# Editing a minibinder against a bacterial STAS domain

The target is a bacterial STAS domain-containing protein.

Target sequence: METFELKVTDQQGNVAVLEIAGYINNEGGEVIAKEARKLIDAGRHTLLLDLRATRIINSIGISLLLEVLEHTLEVKGTLAFCSLTPSIAKTFQIMGLAQYTRIFPDRVTALTELLPSQ

Starting binder, the first template: SYKAGKAVLLMLYKKYKKFAANSGSKENRENAEALKNVIDASVSPFHSGSIEESYKWLDEEVAKQ

The two are predicted to dock like this:
């Protein structure tokens, strides 16, 4: 039995946080992509994926994250990640995904940079 | 999607082979290790769902060339 959870925590403005736990494979990736599309359509053009509880990702999961990236670029938004394991972060660097996204060490740092301030 | 996932696996495999072939560098070893984790997760029956025996073990490792 696979355990995968996604929880959306709305933030102020156009930023939404997706808290992800579990394996980003075909099933997990589709849940992420579906929710991300919903959030983008609702005006949340900056999406932060918090992967603090994800240790494994496969190629299909990555392809679905690339779909999320494409959708954020269509609205001139931002796709960001935080709390990546070193292995996943290295993979994103190698495949060039890090050039089109923002990667932060943790959620607090990410939100400080992504939320507008007065 | 099936085709997009295969394309990603192919790209990761090719990069993995290059880093593994040049493993004298610590950076290349770390890169190879990271990619191997994703490749293994993509070809494992328990994780990948046996997607056509992981695209027939990536078309016999890209026809061995």
């Amino acid at each position: 039995m696979e355990t995968f959870e996604l929880k959306v925590t709305d933030q102020q403005g156009n930023v939404a946080v997706l808290e992800i736990a579990g394996y980003i494979n075909n099933e997990g990736g589709e849940v992420i992509a579906k929710e991300a599309r919903k959030l983008i359509d609702a005006g949340r053009h900056t999406l932060l994926l918090d992967l603090r509880a994800t240790r494994i990702i496969n190629s299909i999961g990555i392809s679905l994250l690339l779909e999320v990236l494409e959708h954020t670029l269509e609205v001139k938004g931002t796709l960001a990640f935080c709390s990546l394991t070193p292995s996943i972060a290295k993979t994103f660097q190698i495949m060039g995904l890090a050039q089109y996204t923002r990667i932060f060490p943790d959620r607090v740092t990410a939100l400080t940079e992504l939320l507008p301030s007065q | 999607s099936y085709k997009a996932g295969k394309a990603v696996l192919l790209m990761l495999y090719k990069k993995y082979k290059k880093f593994a072939a040049n493993s004298g560098s610590k950076e290349n070893r770390e890169n190879a290790e990271a990619l191997k984790n994703v490749i293994d997760a993509s070809v494992s029956p328990f994780h990948s769902g046996s997607i056509e025996e992981s695209y027939k073990w990536l078309d016999e490792e890209v026809a061995k060339q």

Every structure and binding effect described here is a model's prediction, and none comes from an experiment.

## 1. What do L9F, M11R and A41I do?

The binder's Leu9 touches target Ser59, Met11 touches target Met95, and Ala41 sits against target Asn58 while its backbone bonds to target Tyr23. Together, the edits are expected to make little difference. The larger side chains keep those partners and Ile41 adds target Ile56, but losses at target Ser87 and Thr91 may offset the gains.

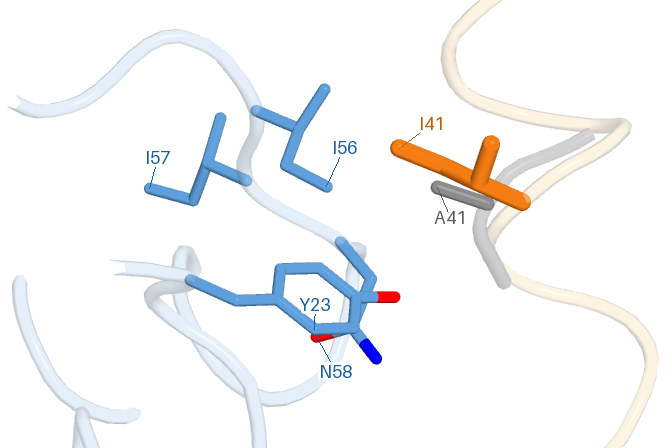
A41I, with the old side chain gray, the new one orange, and target Tyr23, Ile56, Ile57 and Asn58 blue. The close-ups each come from a single predicted structure, whose polar contacts are dashed; the description keeps to bonds found in a majority of the models.

## 2. How do G5L, S48R and Y55P fare?

Binder Gly5 makes a backbone hydrogen bond to target Ser59, while Ser48 and Tyr55 only graze target Tyr23 and Ile60, respectively. This combination is expected to hurt. Leu5 rests against target Ser59 and Ile60, but the hydrogen bond disappears. That loss could be responsible, as could a proline straining the binder's third helix.

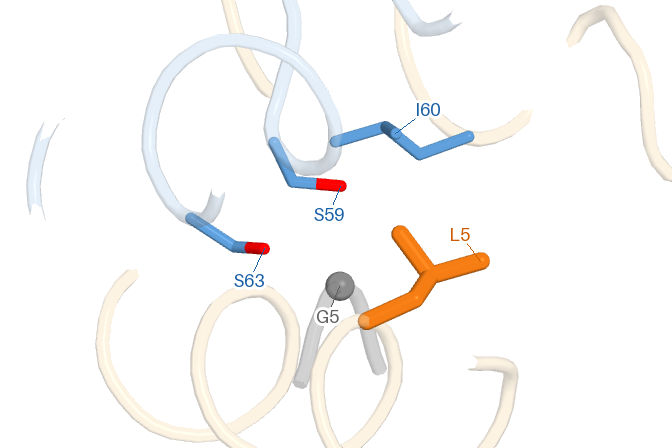
G5L beside target Ser59, Ile60 and Ser63.

## 3. What about A4H, L9H and L35V?

In the template, Ala4 brushes target Ser63, Leu9 meets target Ser59, and Leu35 lies against target Thr91 and Ile94. Predicted binding stays about level. The shorter Val35 reaches only Ile94, and the binder's Gly5 bond is lost, though a salt bridge from binder Glu30 to target Lys90 may compensate.

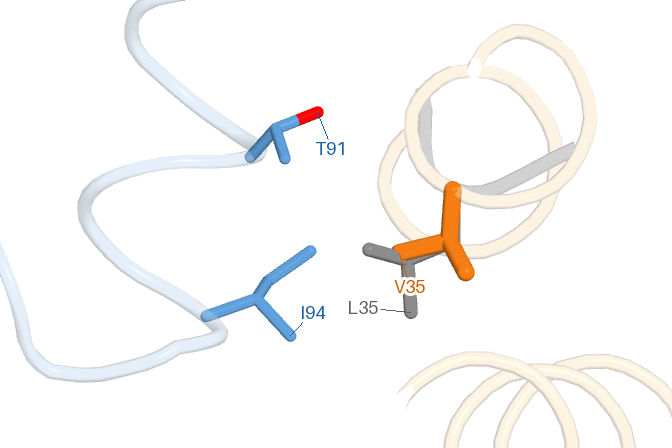
L35V beside target Thr91 and Ile94.

## 4. What does V8L change?

Val8, on the binder's first helix, nestles against target Ser59, Ile62 and Ser63. The edit is expected to neither help nor hurt. Leucine keeps the first two contacts, suggesting that this site accepts a slightly longer hydrophobic side chain without rewarding it.

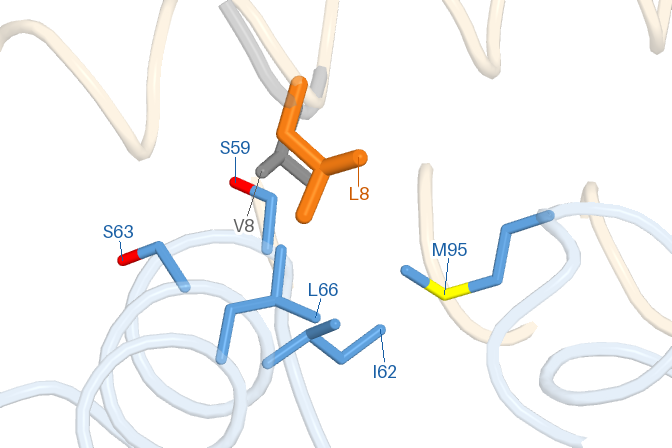
V8L among target Ser59, Ile62, Ser63, Leu66 and Met95.

## 5. What happens with S42L?

Ser42, on the binder's second helix, hydrogen-bonds to target Ser59, including its backbone. Leucine here is expected to hurt badly, and the binder can no longer be placed reliably. Its bulky side chain cannot form hydrogen bonds and probably crowds a tight polar site.

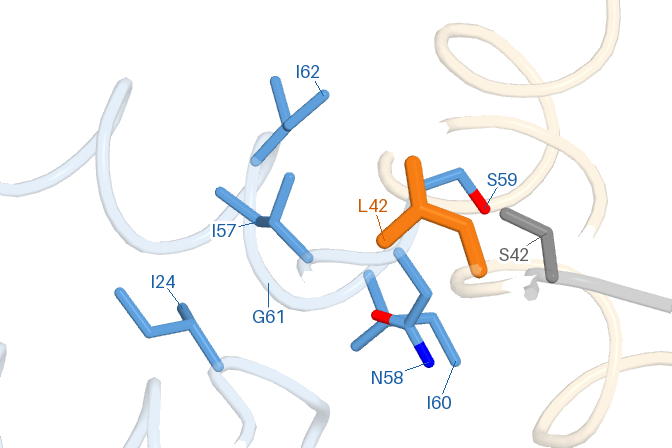
S42L laid onto the template's pose, near target Asn58, Ser59 and Ile60.

## 6. Where do G5R, L12Y and N37L lead?

Binder Gly5 bonds to target Ser59, Leu12 skims target Ile62 and Thr91, and Asn37 hydrogen-bonds to target Ser87. The expected effect is roughly neutral. Both bonds go, as do the contacts of binder Val8, but Tyr12 now covers target Ser59, Ile62 and Met95. Its broad ring may make up for the losses, though no design tests it alone.

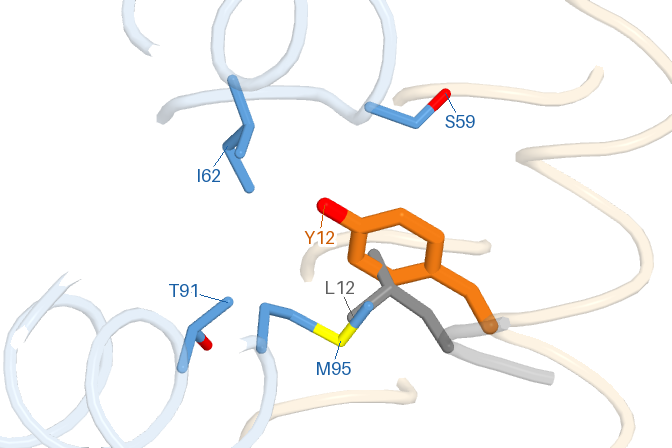
L12Y among target Ser59, Ile62, Thr91 and Met95.

## 7. How does A34Q fare?

Ala34, on the binder's second helix, lies against target Ser87 and Lys90. Glutamine is expected to help, and this design becomes the template.

Gln34 keeps both contacts and hydrogen-bonds to Ser87, while binder Asn37 loses its bond there. Farther along, binder Pro45 and Phe46 settle against target Ile60. The benefit may come from the longer side chain's amide, this added packing, or both.

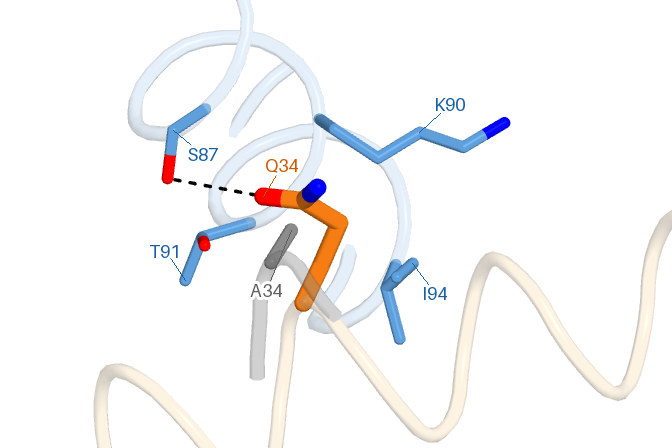
A34Q near target Ser87, Lys90, Thr91 and Ile94.

## 8. What do L12H, N31E and V38S do?

In the new template, Leu12 grazes target Ile62 and Met95, Asn31 touches target Ile94, and Val38 meets target Thr91. These edits are expected to hurt severely, leaving no dependable binding pose. Putting polar or charged groups against a largely hydrophobic surface is a plausible cause, but the three effects cannot be separated.

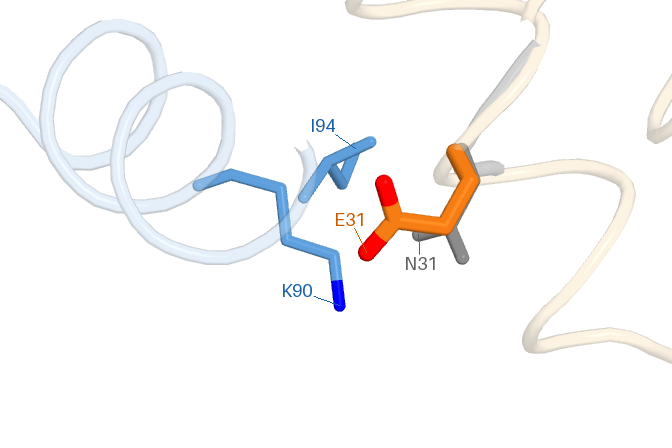
N31E laid onto the template's pose, beside target Lys90 and Ile94.

## 9. What comes of L9M, K15G and L35A?

Binder Leu9 now only brushes target Ser59, while Lys15 lies across target Ile94 and Met95, and Leu35 also meets Ile94. The set is expected to hurt. Met9 remains marginal, Gly15 loses contact and Ala35 hardly reaches Ile94. Shorter side chains probably leave this hydrophobic patch uncovered, and glycine may also loosen the helix.

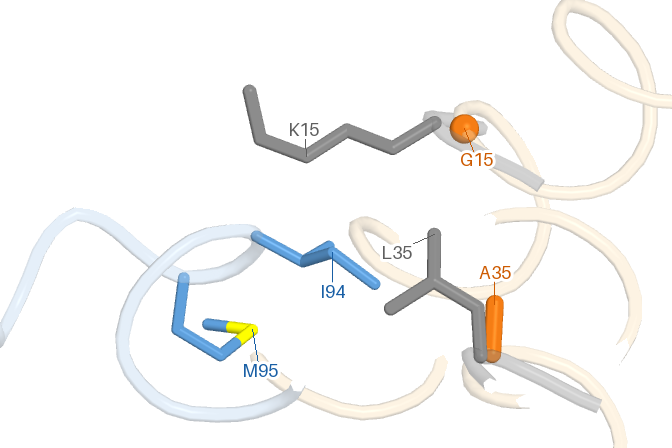
K15G and L35A beside target Ile94 and Met95.

## 10. What about S42D, P45G and F46G?

The template's Ser42 bonds to the backbone of target Ser59, and its Pro45 and Phe46 cover target Ile60. Replacing all three is expected to hurt greatly. Although Asp42 hydrogen-bonds to target Asn58 and Ser59, neither glycine holds a contact, and binder Gly5 loses its bond. The added polar contacts apparently cannot make up for lost packing and a more flexible backbone.

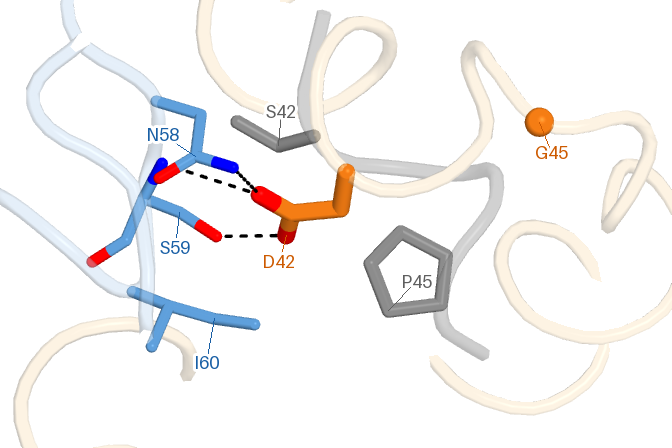
S42D and P45G near target Asn58, Ser59 and Ile60.

## 11. What does G5S change?

Binder Gly5, which has no side chain, bonds through its backbone to target Ser59. Even this small addition is expected to hurt a great deal. Ser5 touches target Ile60, but the backbone bond vanishes, along with the bond from binder Gln34 to target Ser87. Glycine likely permits a close approach that side chains obstruct.

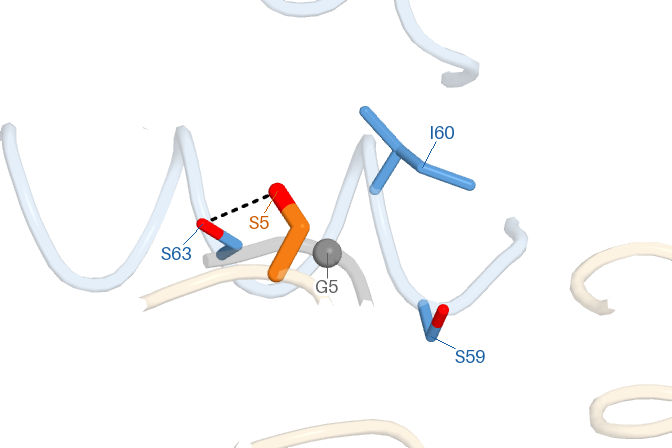
G5S beside target Ser59, Ile60 and Ser63.

## 12. How do K15V, N31I and P45K fare?

Binder Lys15 contacts target Ile94 and Met95, Asn31 also touches Ile94, and Pro45 rests on target Ile60. The trio is expected to hurt substantially. The binder adopts a different pose, with Lys45 forming a salt bridge to target Glu70 and Val15 scarcely reaching the old patch. A new salt bridge seems poor compensation for losing the original fit.

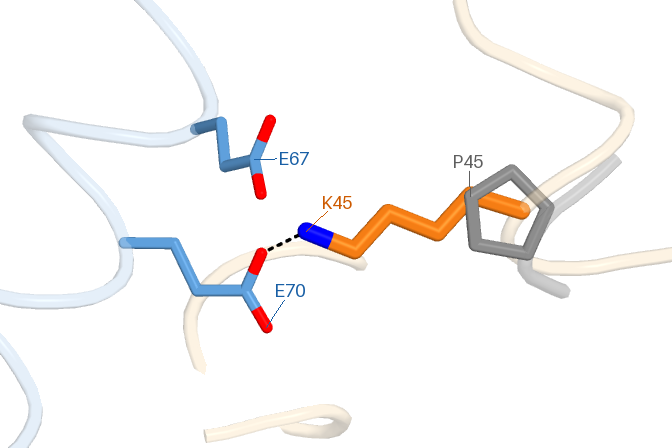
P45K near target Glu67 and Glu70, with the old binder laid onto the new pose.

## 13. What happens with K6Y, H47F and S54F?

None of the template's Lys6, His47 and Ser54 has a lasting contact with the target. Still, the edits are expected to hurt. The new aromatic rings also stay off the target, and the small contact changes elsewhere do not explain the result.

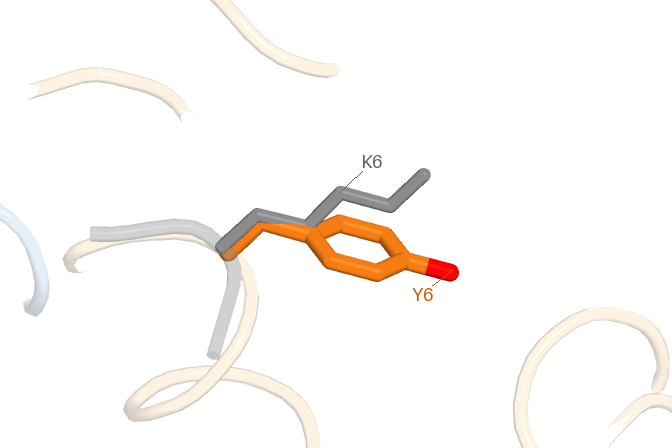
K6Y, with no target residue close enough to draw.

## 14. Where do A4T, G5Y and F46Y lead?

Binder Ala4 skims target Ser63, Gly5 bonds to target Ser59, and Phe46 leans on target Ile60. Together these edits are expected to hurt heavily. The binder sits differently, with Thr4 against target Glu70 and Leu73, and Tyr5 against Glu70. A large ring at position 5 may not fit the original arrangement, though the other edits could contribute.

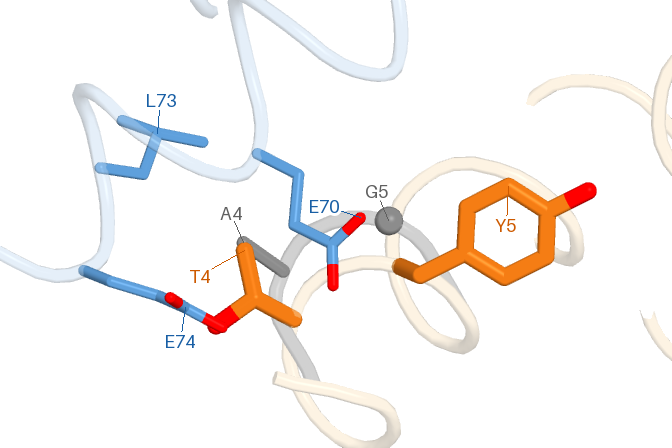
G5Y and A4T near target Glu70, Leu73 and Glu74, with the old binder laid onto the new pose.

## 15. What does S23P do?

Ser23 sits in a binder loop and has no regular partner on the target. No real change is expected, so the template stays. Pro23 makes no lasting contact either, and the loop presumably accommodates its rigid ring.

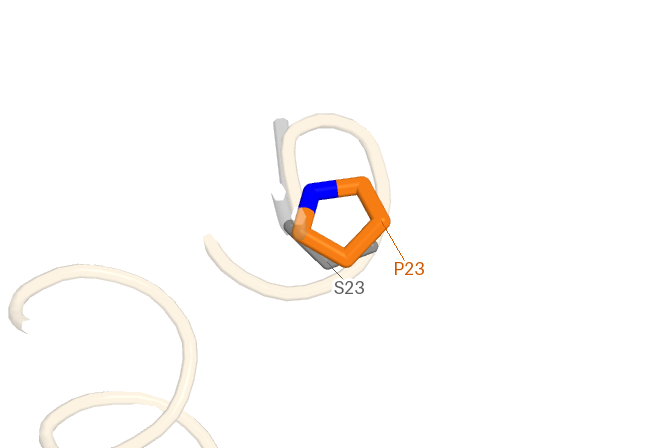
S23P, with no target residue close enough to draw.

## 16. What about G5R alone?

The template's Gly5 still makes its backbone bond to target Ser59. On its own, arginine is expected to hurt sharply. The pose shifts, Arg5 meets target Glu70, and binder Val8 and Phe19 lose packing contacts. The same edit was tolerated in design 6, on the earlier template, perhaps because Tyr12 supplied alternative packing.

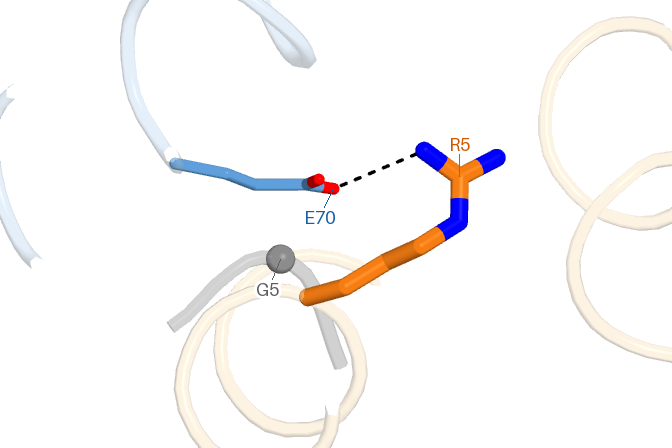
G5R near target Glu70, with the old binder laid onto the new pose.

## 17. What comes of S23P, Q34A and P45D?

Binder Ser23 lies off the interface, Gln34 bonds to target Ser87 and touches target Lys90, and Pro45 rests on target Ile60. This combination is expected to help, and it becomes the template.

Asp45 keeps the Ile60 contact and adds a hydrogen bond to target Asn58. Ala34 gives up its bond to Ser87, but binder Asn37 takes that role again, and binder Leu35 regains target Thr91. Since S23P alone was neutral and Q34A undoes a helpful edit, Asp45 is a plausible contributor, although no design isolates it.

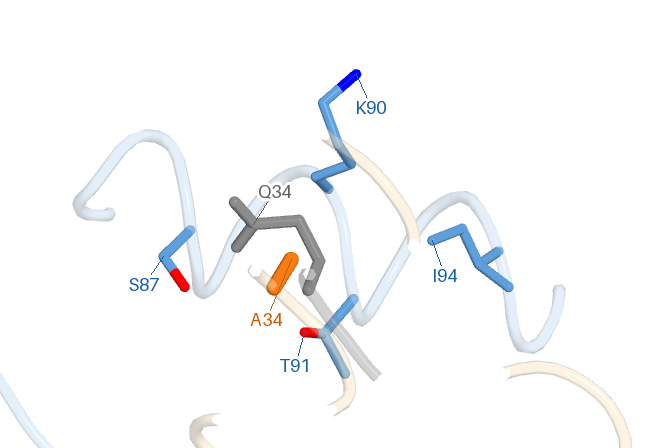
Q34A near target Ser87, Lys90, Thr91 and Ile94.

## What does this target want from a binder?

Design 17 is the best overall, with far better predicted binding than the start. Because position 34 returns to alanine, it carries only S23P and P45D.

Final binder: SYKAGKAVLLMLYKKYKKFAANPGSKENRENAEALKNVIDASVSDFHSGSIEESYKWLDEEVAKQ

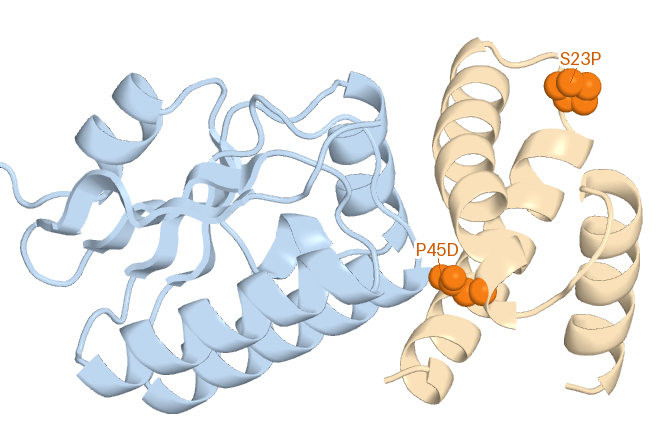
The final complex, with the target pale blue, the binder pale orange, and the side chains changed by S23P and P45D as orange spheres.

The predictions favor a close fit around target Asn58, Ser59 and Ile60. On the binder, that means glycine at position 5 and a small polar serine at 42, both bonding to Ser59, with the backbone of Ala41 bonding to target Tyr23 and Asn58. Binder Asp45 offers Asn58 a hydrogen-bond acceptor, Phe46 covers Ile60, and either valine or leucine at 8 meets target Ile62.

They also favor covering target Thr91, Ile94 and Met95 with nonpolar bulk, supplied by binder Met11, Phe19, Leu35, Val38 and the long chain of Lys15. Beside this patch, amides suit the polar partners: binder Asn31 bonds to target Lys90, and Asn37 or Gln34 to target Ser87.

The predictions generally disfavor a side chain at binder position 5 and bulk at 42. Combinations that strip the packing from 15 and 35 or from 45 and 46 also fare poorly, as does one that makes 12 and 38 polar and 31 charged. New contacts appear most useful when the existing fit survives.